# Side-chain swaps in a minibinder against rice protein disulfide isomerase-like 1-5

The target is a thioredoxin domain of protein disulfide isomerase-like 1-5 from rice (Oryza sativa subsp. japonica).

Target sequence: LLEGTLPPYFRSEPVPEEKGPIEKVVGRTFDSSVLESPQNVFLEVHAPWCVDCEAISKNVEKLAKHFNDLGQTNLKFARIDASVNEHPKLQINNYPTLLLYPAQDKSNPIKLSKKSNLKDMAKFVKEKLQ

The starting design is a 66-residue helical minibinder: QLNLTRAERQALQFVLEAGPEVAAEEDPNDDKPADPNATPEQRYRKQARREYRYLMPKIMRQLAQQ

In silico complex, binder last:
């Protein structure tokens, strides 16, 4: 990473203890947990004002359980609250946004449609892991 | 004086563009998922109302602390 002039302050929550099948990512851990992770990362970006985030988060939880039950170890599920966490490489203007960061190409995350049903989303993710 | 993230500042700008009087309207269905058949105008107004409800208490708290 290049540092130029003093960078703008980027807000972050404190680093959480990891719990459960979906990792809570904060501004300070975005590099290590997402960009530098050796796994494919499915990232949900949410905000407290988000109209559809509760419903989408429930579907993401089901998706995470599905892949965990299949024993998929090269896929990590994560979420980040954009209202209190910022990162220069995460520039999102609507919520929720669902991103798949391929293990082999973290510079080109794939935006998933939040209108996809759970079955189609699982199929899409499985195809991108291959 | 206001201490808002970039995302919160974008949300505030959206509220101001929609009109604070429109964003301040109350709709008992705003805590539910968007109607799949909602028009773009209905979705726009619902988003503005939810952003207003999130932002206004935070802004008022910060102004009270000046």
């Amino acid at each position: 990473l290049l540092e130029g002039t003093l960078p703008p302050y980027f807000r972050s929550e404190p680093v959480p203890e990891e719990k459960g099948p979906i990792e809570k990512v904060v501004g300070r851990t975005f590099d290590s947990s997402v960009l530098e992770s050796p796994q494919n990362v499915f990232l949900e970006v949410h905000a407290p004002w988000c109209v559809d985030c509760e419903a989408i988060s429930k579907n993401v939880e089901k998706l995470a359980k599905h892949f965990n039950d299949l024993g998929q170890t090269n896929l990590k599920f994560a979420r980040i609250d954009a209202s209190v966490n910022e990162h220069p490489k995460l520039q999102i203007n609507n919520y929720p946004t669902l991103l798949l960061y391929p293990a082999q190409d973290k510079s080109n995350p794939i935006k998933l449609s939040k209108k996809s049903n759970l079955k189609d989303m699982a199929k899409f993710v499985k195809e991108k892991l291959q | 004086q206001l201490n808002l993230t970039r995302a919160e500042r974008q949300a505030l700008q959206f509220v101001l563009e929609a009109g604070p009087e429109v964003a301040a309207e109350e709709d008992p269905n705003d805590d539910k998922p968007a109607d799949p058949n909602a028009t773009p105008e209905q979705r726009y107004r619902k988003q503005a109302r939810r952003e207003y409800r999130y932002l206004m208490p935070k802004i008022m708290r910060q102004l009270a602390q000046q």

The site consists mostly of loops. One stretch of the target presents P48, W49, C50 and V51, a largely nonpolar surface leading into a helix at D52. A more polar patch includes target R11, S83 and E86. The binder meets these surfaces with helices 1 and 3 and nearby loops.

Every structure and binding outcome here is computed, and none comes from measurement. Each variant is compared with its parent, the best design up to that point, and swaps always refer to binder positions.

1. After E51N, the binder is predicted to bind more loosely. In the parent, E51 on helix 3 rests against target W49. Asparagine is shorter and uncharged, so it may offer the ring less surface. The variant has no reliably modelled placement on the target, which leaves that explanation tentative. The starting design remains the parent.

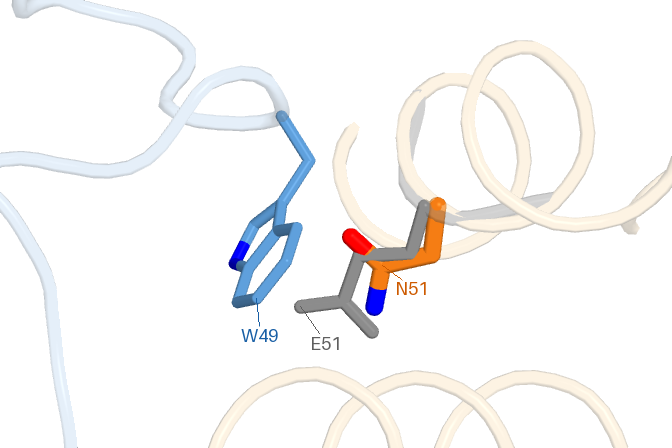
E51N overlaid on the parent's pose beside target W49, with the old side chain in gray, the new one in orange and the target in blue. In every panel, a dashed line is a polar contact in that particular model; only those that persist from model to model count as bonds in the text.

2. With A7L/E8L, the binder is expected to bind less tightly. Both original residues lie on helix 1 and touch target W49. Leucine often suits an aromatic neighbor, but it needs room, and here no dependable pose emerges. Crowding at binder position 7 is plausible, though either swap could be responsible. Neither is kept.

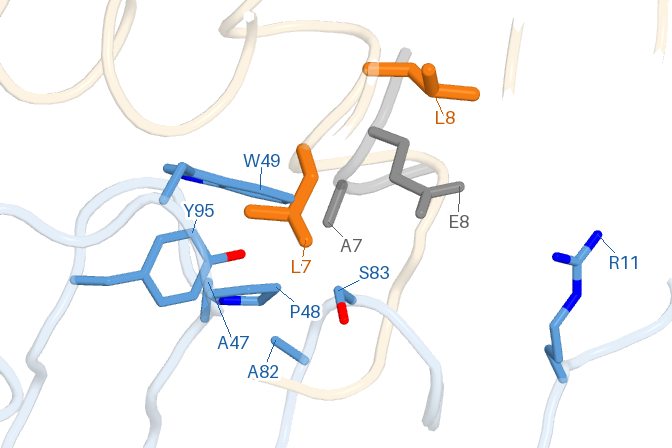
A7L/E8L overlaid on the parent's pose, near target W49, A82, S83 and Y95.

3. Taken as a pair, A11G/R50K appears to disfavor binding in the prediction. Binder A11 on helix 1 touches target W49, while binder R50 on helix 3 lies against target W49 and V51 and hydrogen-bonds to the backbone of W49 and C50. Glycine removes a methyl group and tends to loosen helices, and lysine lacks arginine's flat, hydrogen-bonding head. Either loss could explain the uncertain pose, and the pair is dropped.

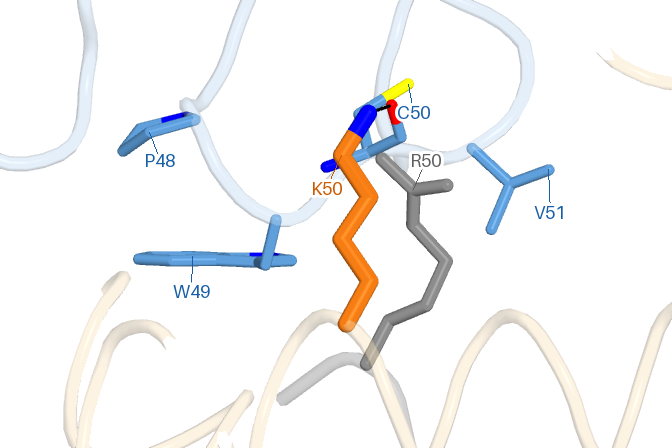
R50K with target P48, W49, C50 and V51.

4. After R50F/Y54M, the modelled binder likely binds more loosely. Phenylalanine's side chain cannot make the hydrogen bonds that binder R50 offers the target backbone. Methionine replaces the helix 3 tyrosine ring that covers target P48 and W49 with a flexible chain. The new contacts cannot be read reliably, but nonpolar character alone seems insufficient for this patch. The parent stays.

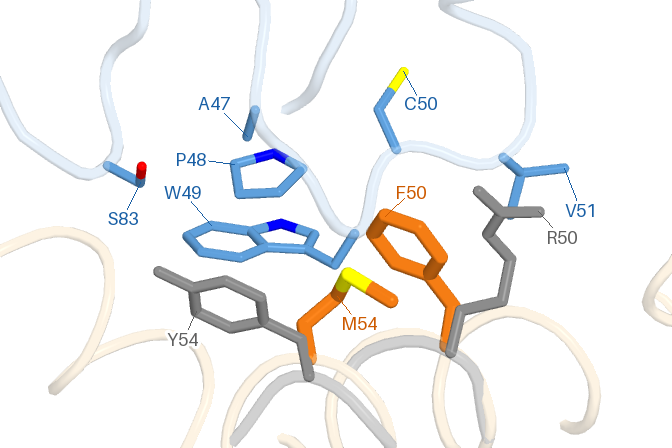
R50F/Y54M overlaid on the parent's pose, near target P48, W49, C50 and V51.

5. With R6K, the binder is expected to hold less tightly. Binder R6 on helix 1 forms a salt bridge with target E86, leans on F10 and hydrogen-bonds to the backbone of Y9. Lysine keeps the charge, yet the variant finds no convincing pose and is set aside. This suggests that arginine's reach or hydrogen-bonding geometry matters beyond its charge.

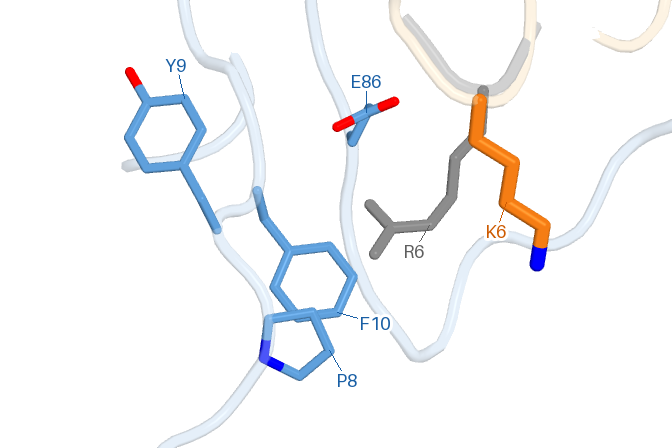
R6K overlaid on the parent's pose, with target P8, Y9, F10 and E86.

6. Taken together, A7M/K32V appears to weaken predicted binding. Binder A7 sits against target W49, whereas binder K32, in a loop, only grazes target V51. Methionine may be too large for the alanine's space, but the pose is unresolved and the loop swap could also contribute. Both are discarded.

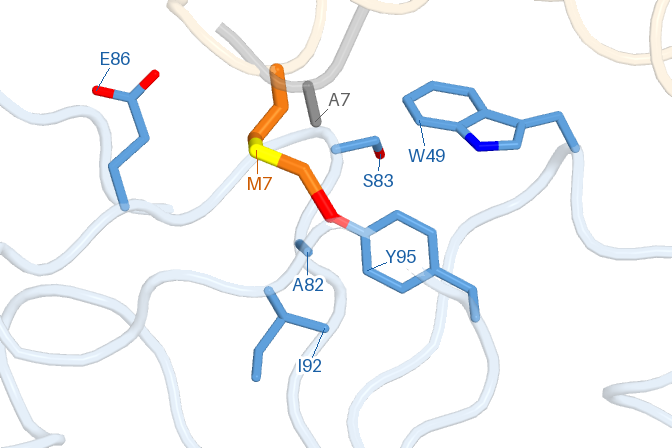
A7M among target W49, A82, S83, I92 and Y95.

7. After R6W/P33R, the prediction is for looser binding. Tryptophan cannot reproduce the salt bridge from binder R6 to target E86. Binder P33 only brushes target V51, D52 and A55, although its rigidity may help shape its loop. Without a trustworthy pose or separate variants, the two effects cannot be untangled, and the parent is unchanged.

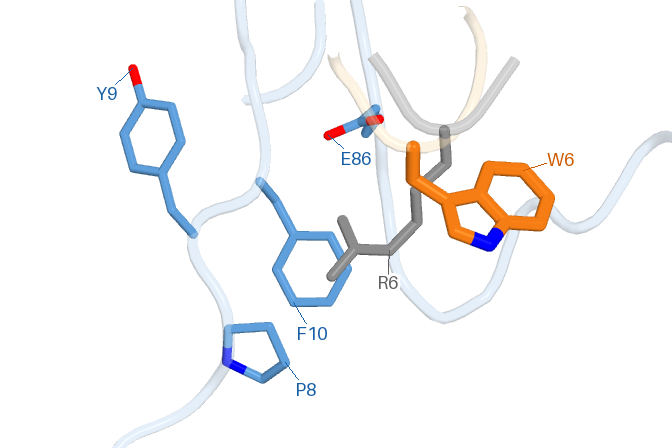
R6W overlaid on the parent's pose, with target P8, Y9, F10 and E86.

8. With A7L/A34S, the binder is expected to bind less tightly. In the parent, A7 touches target W49, and loop residue A34 hydrogen-bonds to target D52 through its backbone. Serine could in principle keep that bond, so suspicion falls again on bulk at binder position 7. That swap is not isolated, however, and the variant's placement is uncertain. Both alanines stay.

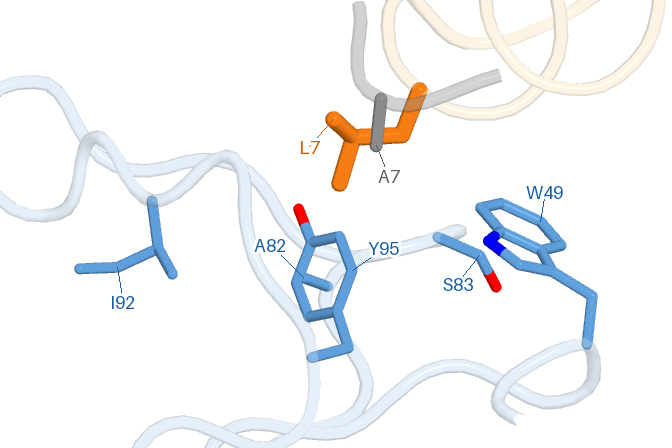
A7L among target W49, A82, S83, I92 and Y95.

9. Taken on its own, R43H appears to favor binding in the model. Binder R43 on helix 3 has no consistent partner, but histidine rests on target V51 and hydrogen-bonds to D52. A compact polar ring seems well suited to this boundary between nonpolar and acidic surface. Binder A34 also gains contact with target V51, while binder R50 loses its bond to the backbone of target W49. This variant becomes the parent.

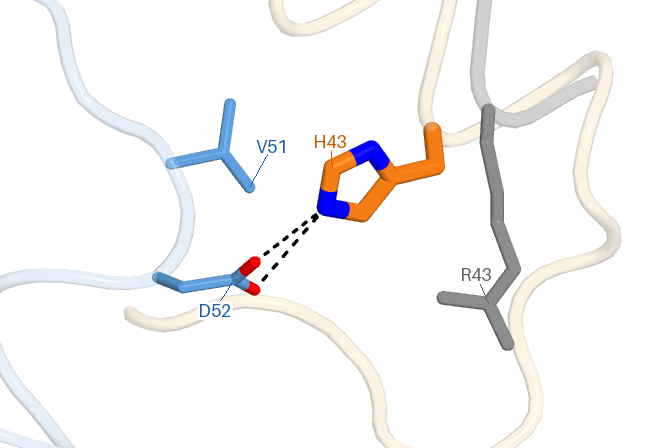
R43H with target V51 and D52.

10. After A34R, the binder is predicted to bind more loosely. The loop trades alanine's contact with target V51 for a salt bridge to D52, and binder Q47 and R50 gain hydrogen bonds to the backbone of target W49. However, binder H43 loses its bond to target D52, and binder R50 no longer lies against W49. The new arginine may compete with the histidine, costing more than it adds. It is not kept.

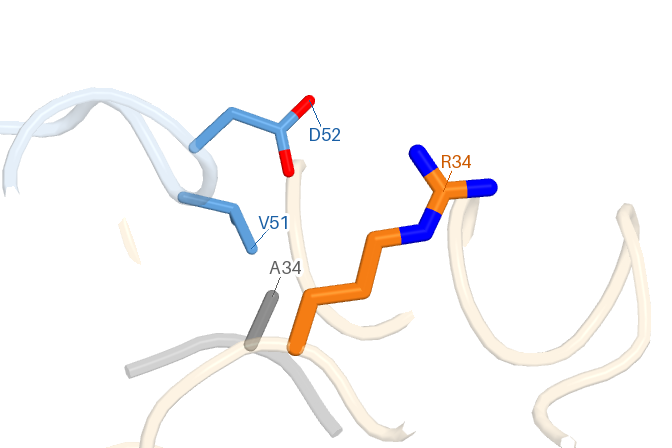
A34R with target V51 and D52.

11. With R6I, the binder is expected to bind far less tightly. In the current parent, R6 hydrogen-bonds to target Q91 and, through its own backbone, to target E86. Isoleucine's short, branched side chain makes no hydrogen bonds, and the variant cannot be placed with confidence. As with lysine and tryptophan, the loss of arginine's long reach and branched polar tip is a plausible cause. Arginine stays.

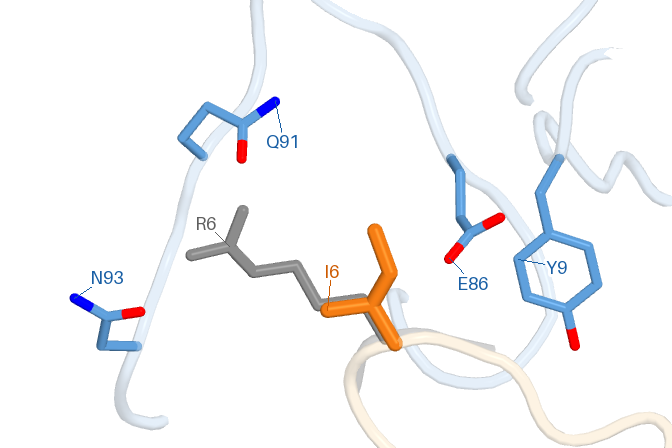
R6I overlaid on the parent's pose, with target Y9, E86, Q91 and N93.

12. Taken as a pair, A7L/Y54W appears to disfavor predicted binding strongly. Binder A7 now nestles against target W49 and A82, and binder Y54 covers target P48 and W49. Enlarging both may overfill the space around the target's tryptophan, though no reliable pose is available to show this. The pair is dropped.

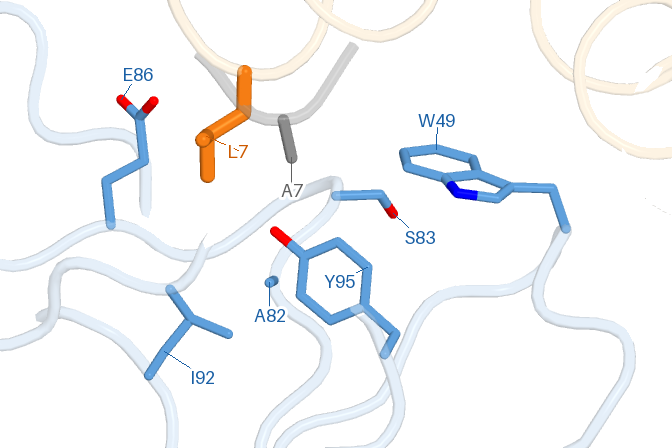
A7L overlaid on the parent's pose, near target W49, A82, I92 and Y95.

13. After T5Y, the modelled binder likely binds much more loosely. Binder T5, in the loop before helix 1, fits among target R11, S83 and E86 and hydrogen-bonds to the backbone of S83. Tyrosine also carries a hydroxyl, but at the far end of a large ring that probably cannot fit the same way. The variant has no settled pose, and threonine is retained.

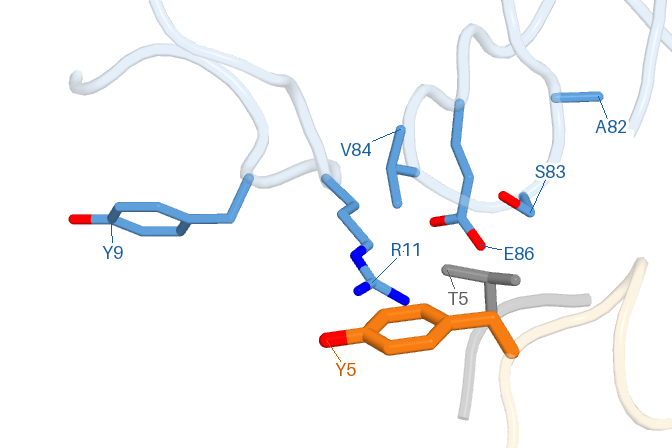
T5Y among target R11, S83, V84 and E86.

14. With L4I/R50Y, binding is expected to be far weaker. Binder loop residue L4 scarcely reaches target R11, whereas binder R50 contacts target W49 and V51 and bonds to the backbone of C50. Losing the arginine is the likelier cause, in line with the lysine and phenylalanine variants, but each of these carries a second swap. The new pose is uncertain, and the parent stands.

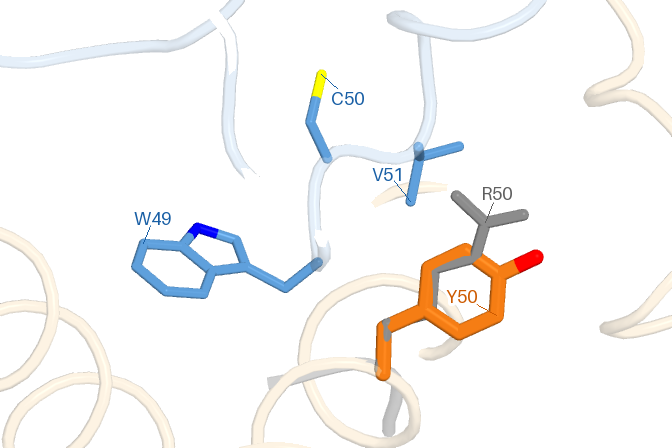
R50Y overlaid on the parent's pose, with target W49, C50 and V51.

15. Taken together, P33E/A34N appears to disfavor binding in the prediction. Binder position 33 exchanges contact with target E54 for a salt bridge to target K58. Binder N34 still touches target V51 and adds hydrogen bonds to its backbone and to D52, while binder Q47 gains one to the backbone of target W49. These gains do not explain the outcome. A more flexible loop, or the cost of stripping water from polar groups, might outweigh them. Neither swap is kept.

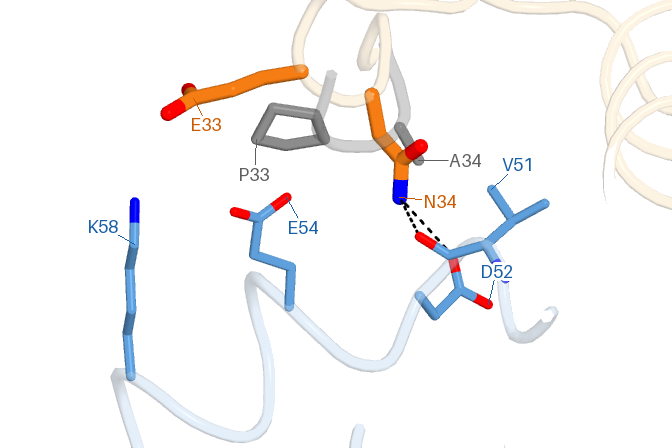
P33E/A34N with target V51, D52, E54 and K58.

16. After K58Q, the binder is predicted to bind more loosely. The binder's own K58, on helix 3, lies near the similarly charged target R11, and glutamine makes no consistent contact. Removing a repulsion would ordinarily help, so the contacts leave this result unexplained. Lysine stays.

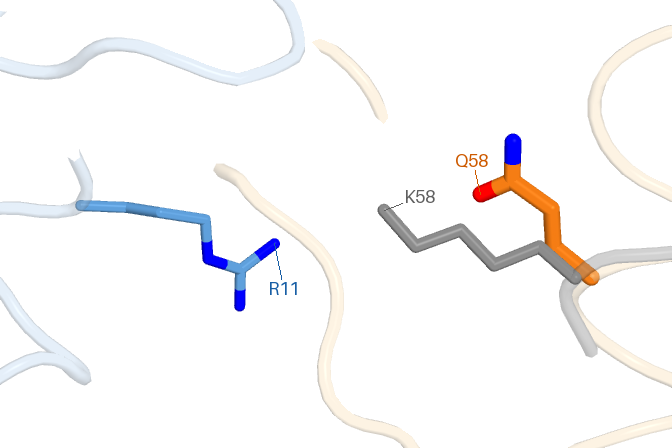
K58Q with target R11.

17. With N3E/F14Q, the binder is expected to bind much more tightly. Binder loop residue N3 only skims target R11 in this parent, while E3 hydrogen-bonds to it through its backbone and brings an opposite charge nearby. On helix 1, F14 has no regular partner, and Q14 just reaches target N93. Binder R50 loses its bond to the backbone of target C50. These modest changes do not fully explain so large a gain, and neither swap can take sole credit. Both enter the new parent.

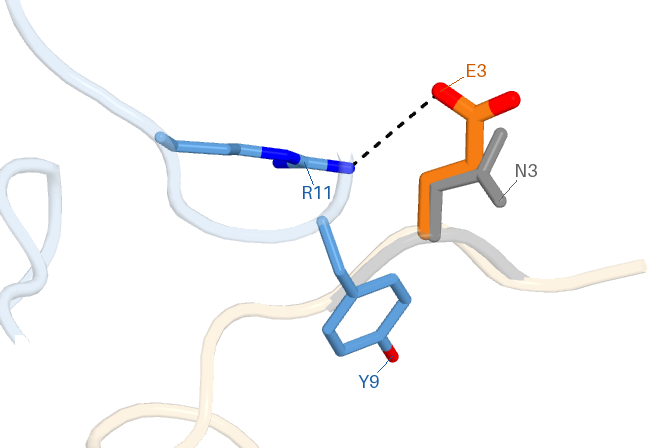
N3E with target Y9 and R11.

18. Taken as a pair, E3D/E51M appears to favor binding in the model. Binder D3 forms a salt bridge with target R11 in place of the backbone hydrogen bond, perhaps because the shorter acid positions its charge better. Binder M51 lies against target W49 as glutamate does in the parent, but offers a long nonpolar side chain, which asparagine in variant 1 lacks. Binder R50 regains its bond to the backbone of target C50, and binder Q47 loses one to the backbone of target V51. Either swap may drive the gain, and both are carried forward.

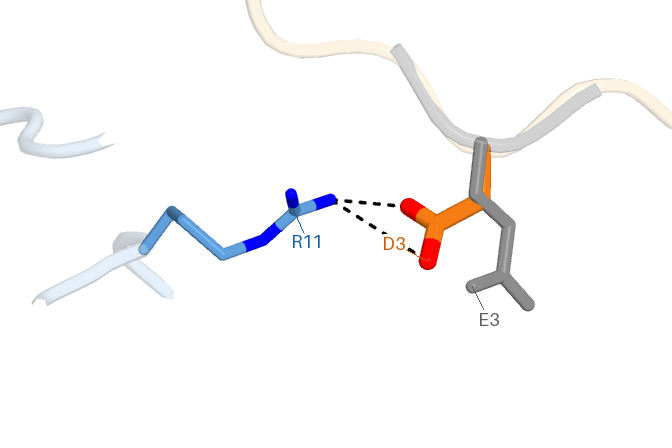
E3D with target R11.

The best design overall is variant 18, which differs from the start by N3D/F14Q/R43H/E51M. It is predicted to bind far better than the starting design, with a confidently modelled interface.

Final sequence: QLDLTRAERQALQQVLEAGPEVAAEEDPNDDKPADPNATPEQHYRKQARRMYRYLMPKIMRQLAQQ

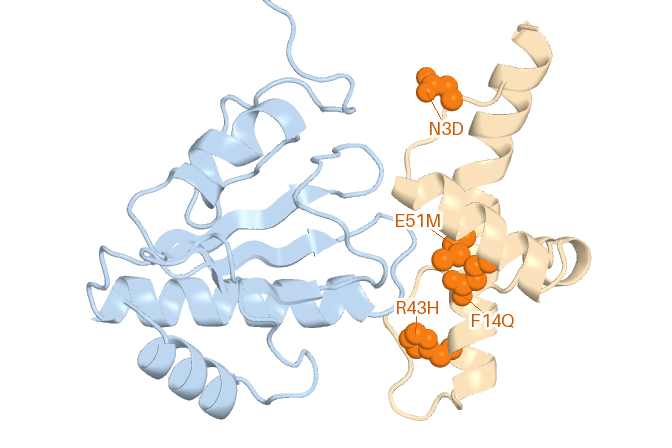
The whole final complex, with the target in pale blue, the binder in pale orange and the side chains that differ from the start as orange spheres.

The predictions favor a binder that closely surrounds target W49. Small A7 and A11, together with E8, approach it from helix 1, while R50, M51 and Y54 supply long or aromatic side chains from helix 3. Arginine at binder position 50 seems especially apt because it both covers the loop and bonds to its backbone. Next door, binder A34, K46 and Q47 touch target V51, and histidine is favored at binder position 43, where it engages both V51 and D52.

On the polar patch, the favored design has an acid at binder position 3 facing target R11, and a compact threonine at position 5 bonding to the backbone of target S83. Binder R6 reaches target E86, Q91, I92 and N93, and binder Q10 also bonds to N93. The acid at position 3, glutamine at 14 and methionine at 51 are supported only as parts of paired swaps.

The predictions argue against bulk at binder position 5, replacing R6, and the swaps E51N and K58Q. On the evidence of paired swaps, they also discourage enlarging A7 or replacing R50 or Y54. In the binder loop at positions 33 and 34, they favor proline and alanine over the larger polar residues tried, even when those add salt bridges.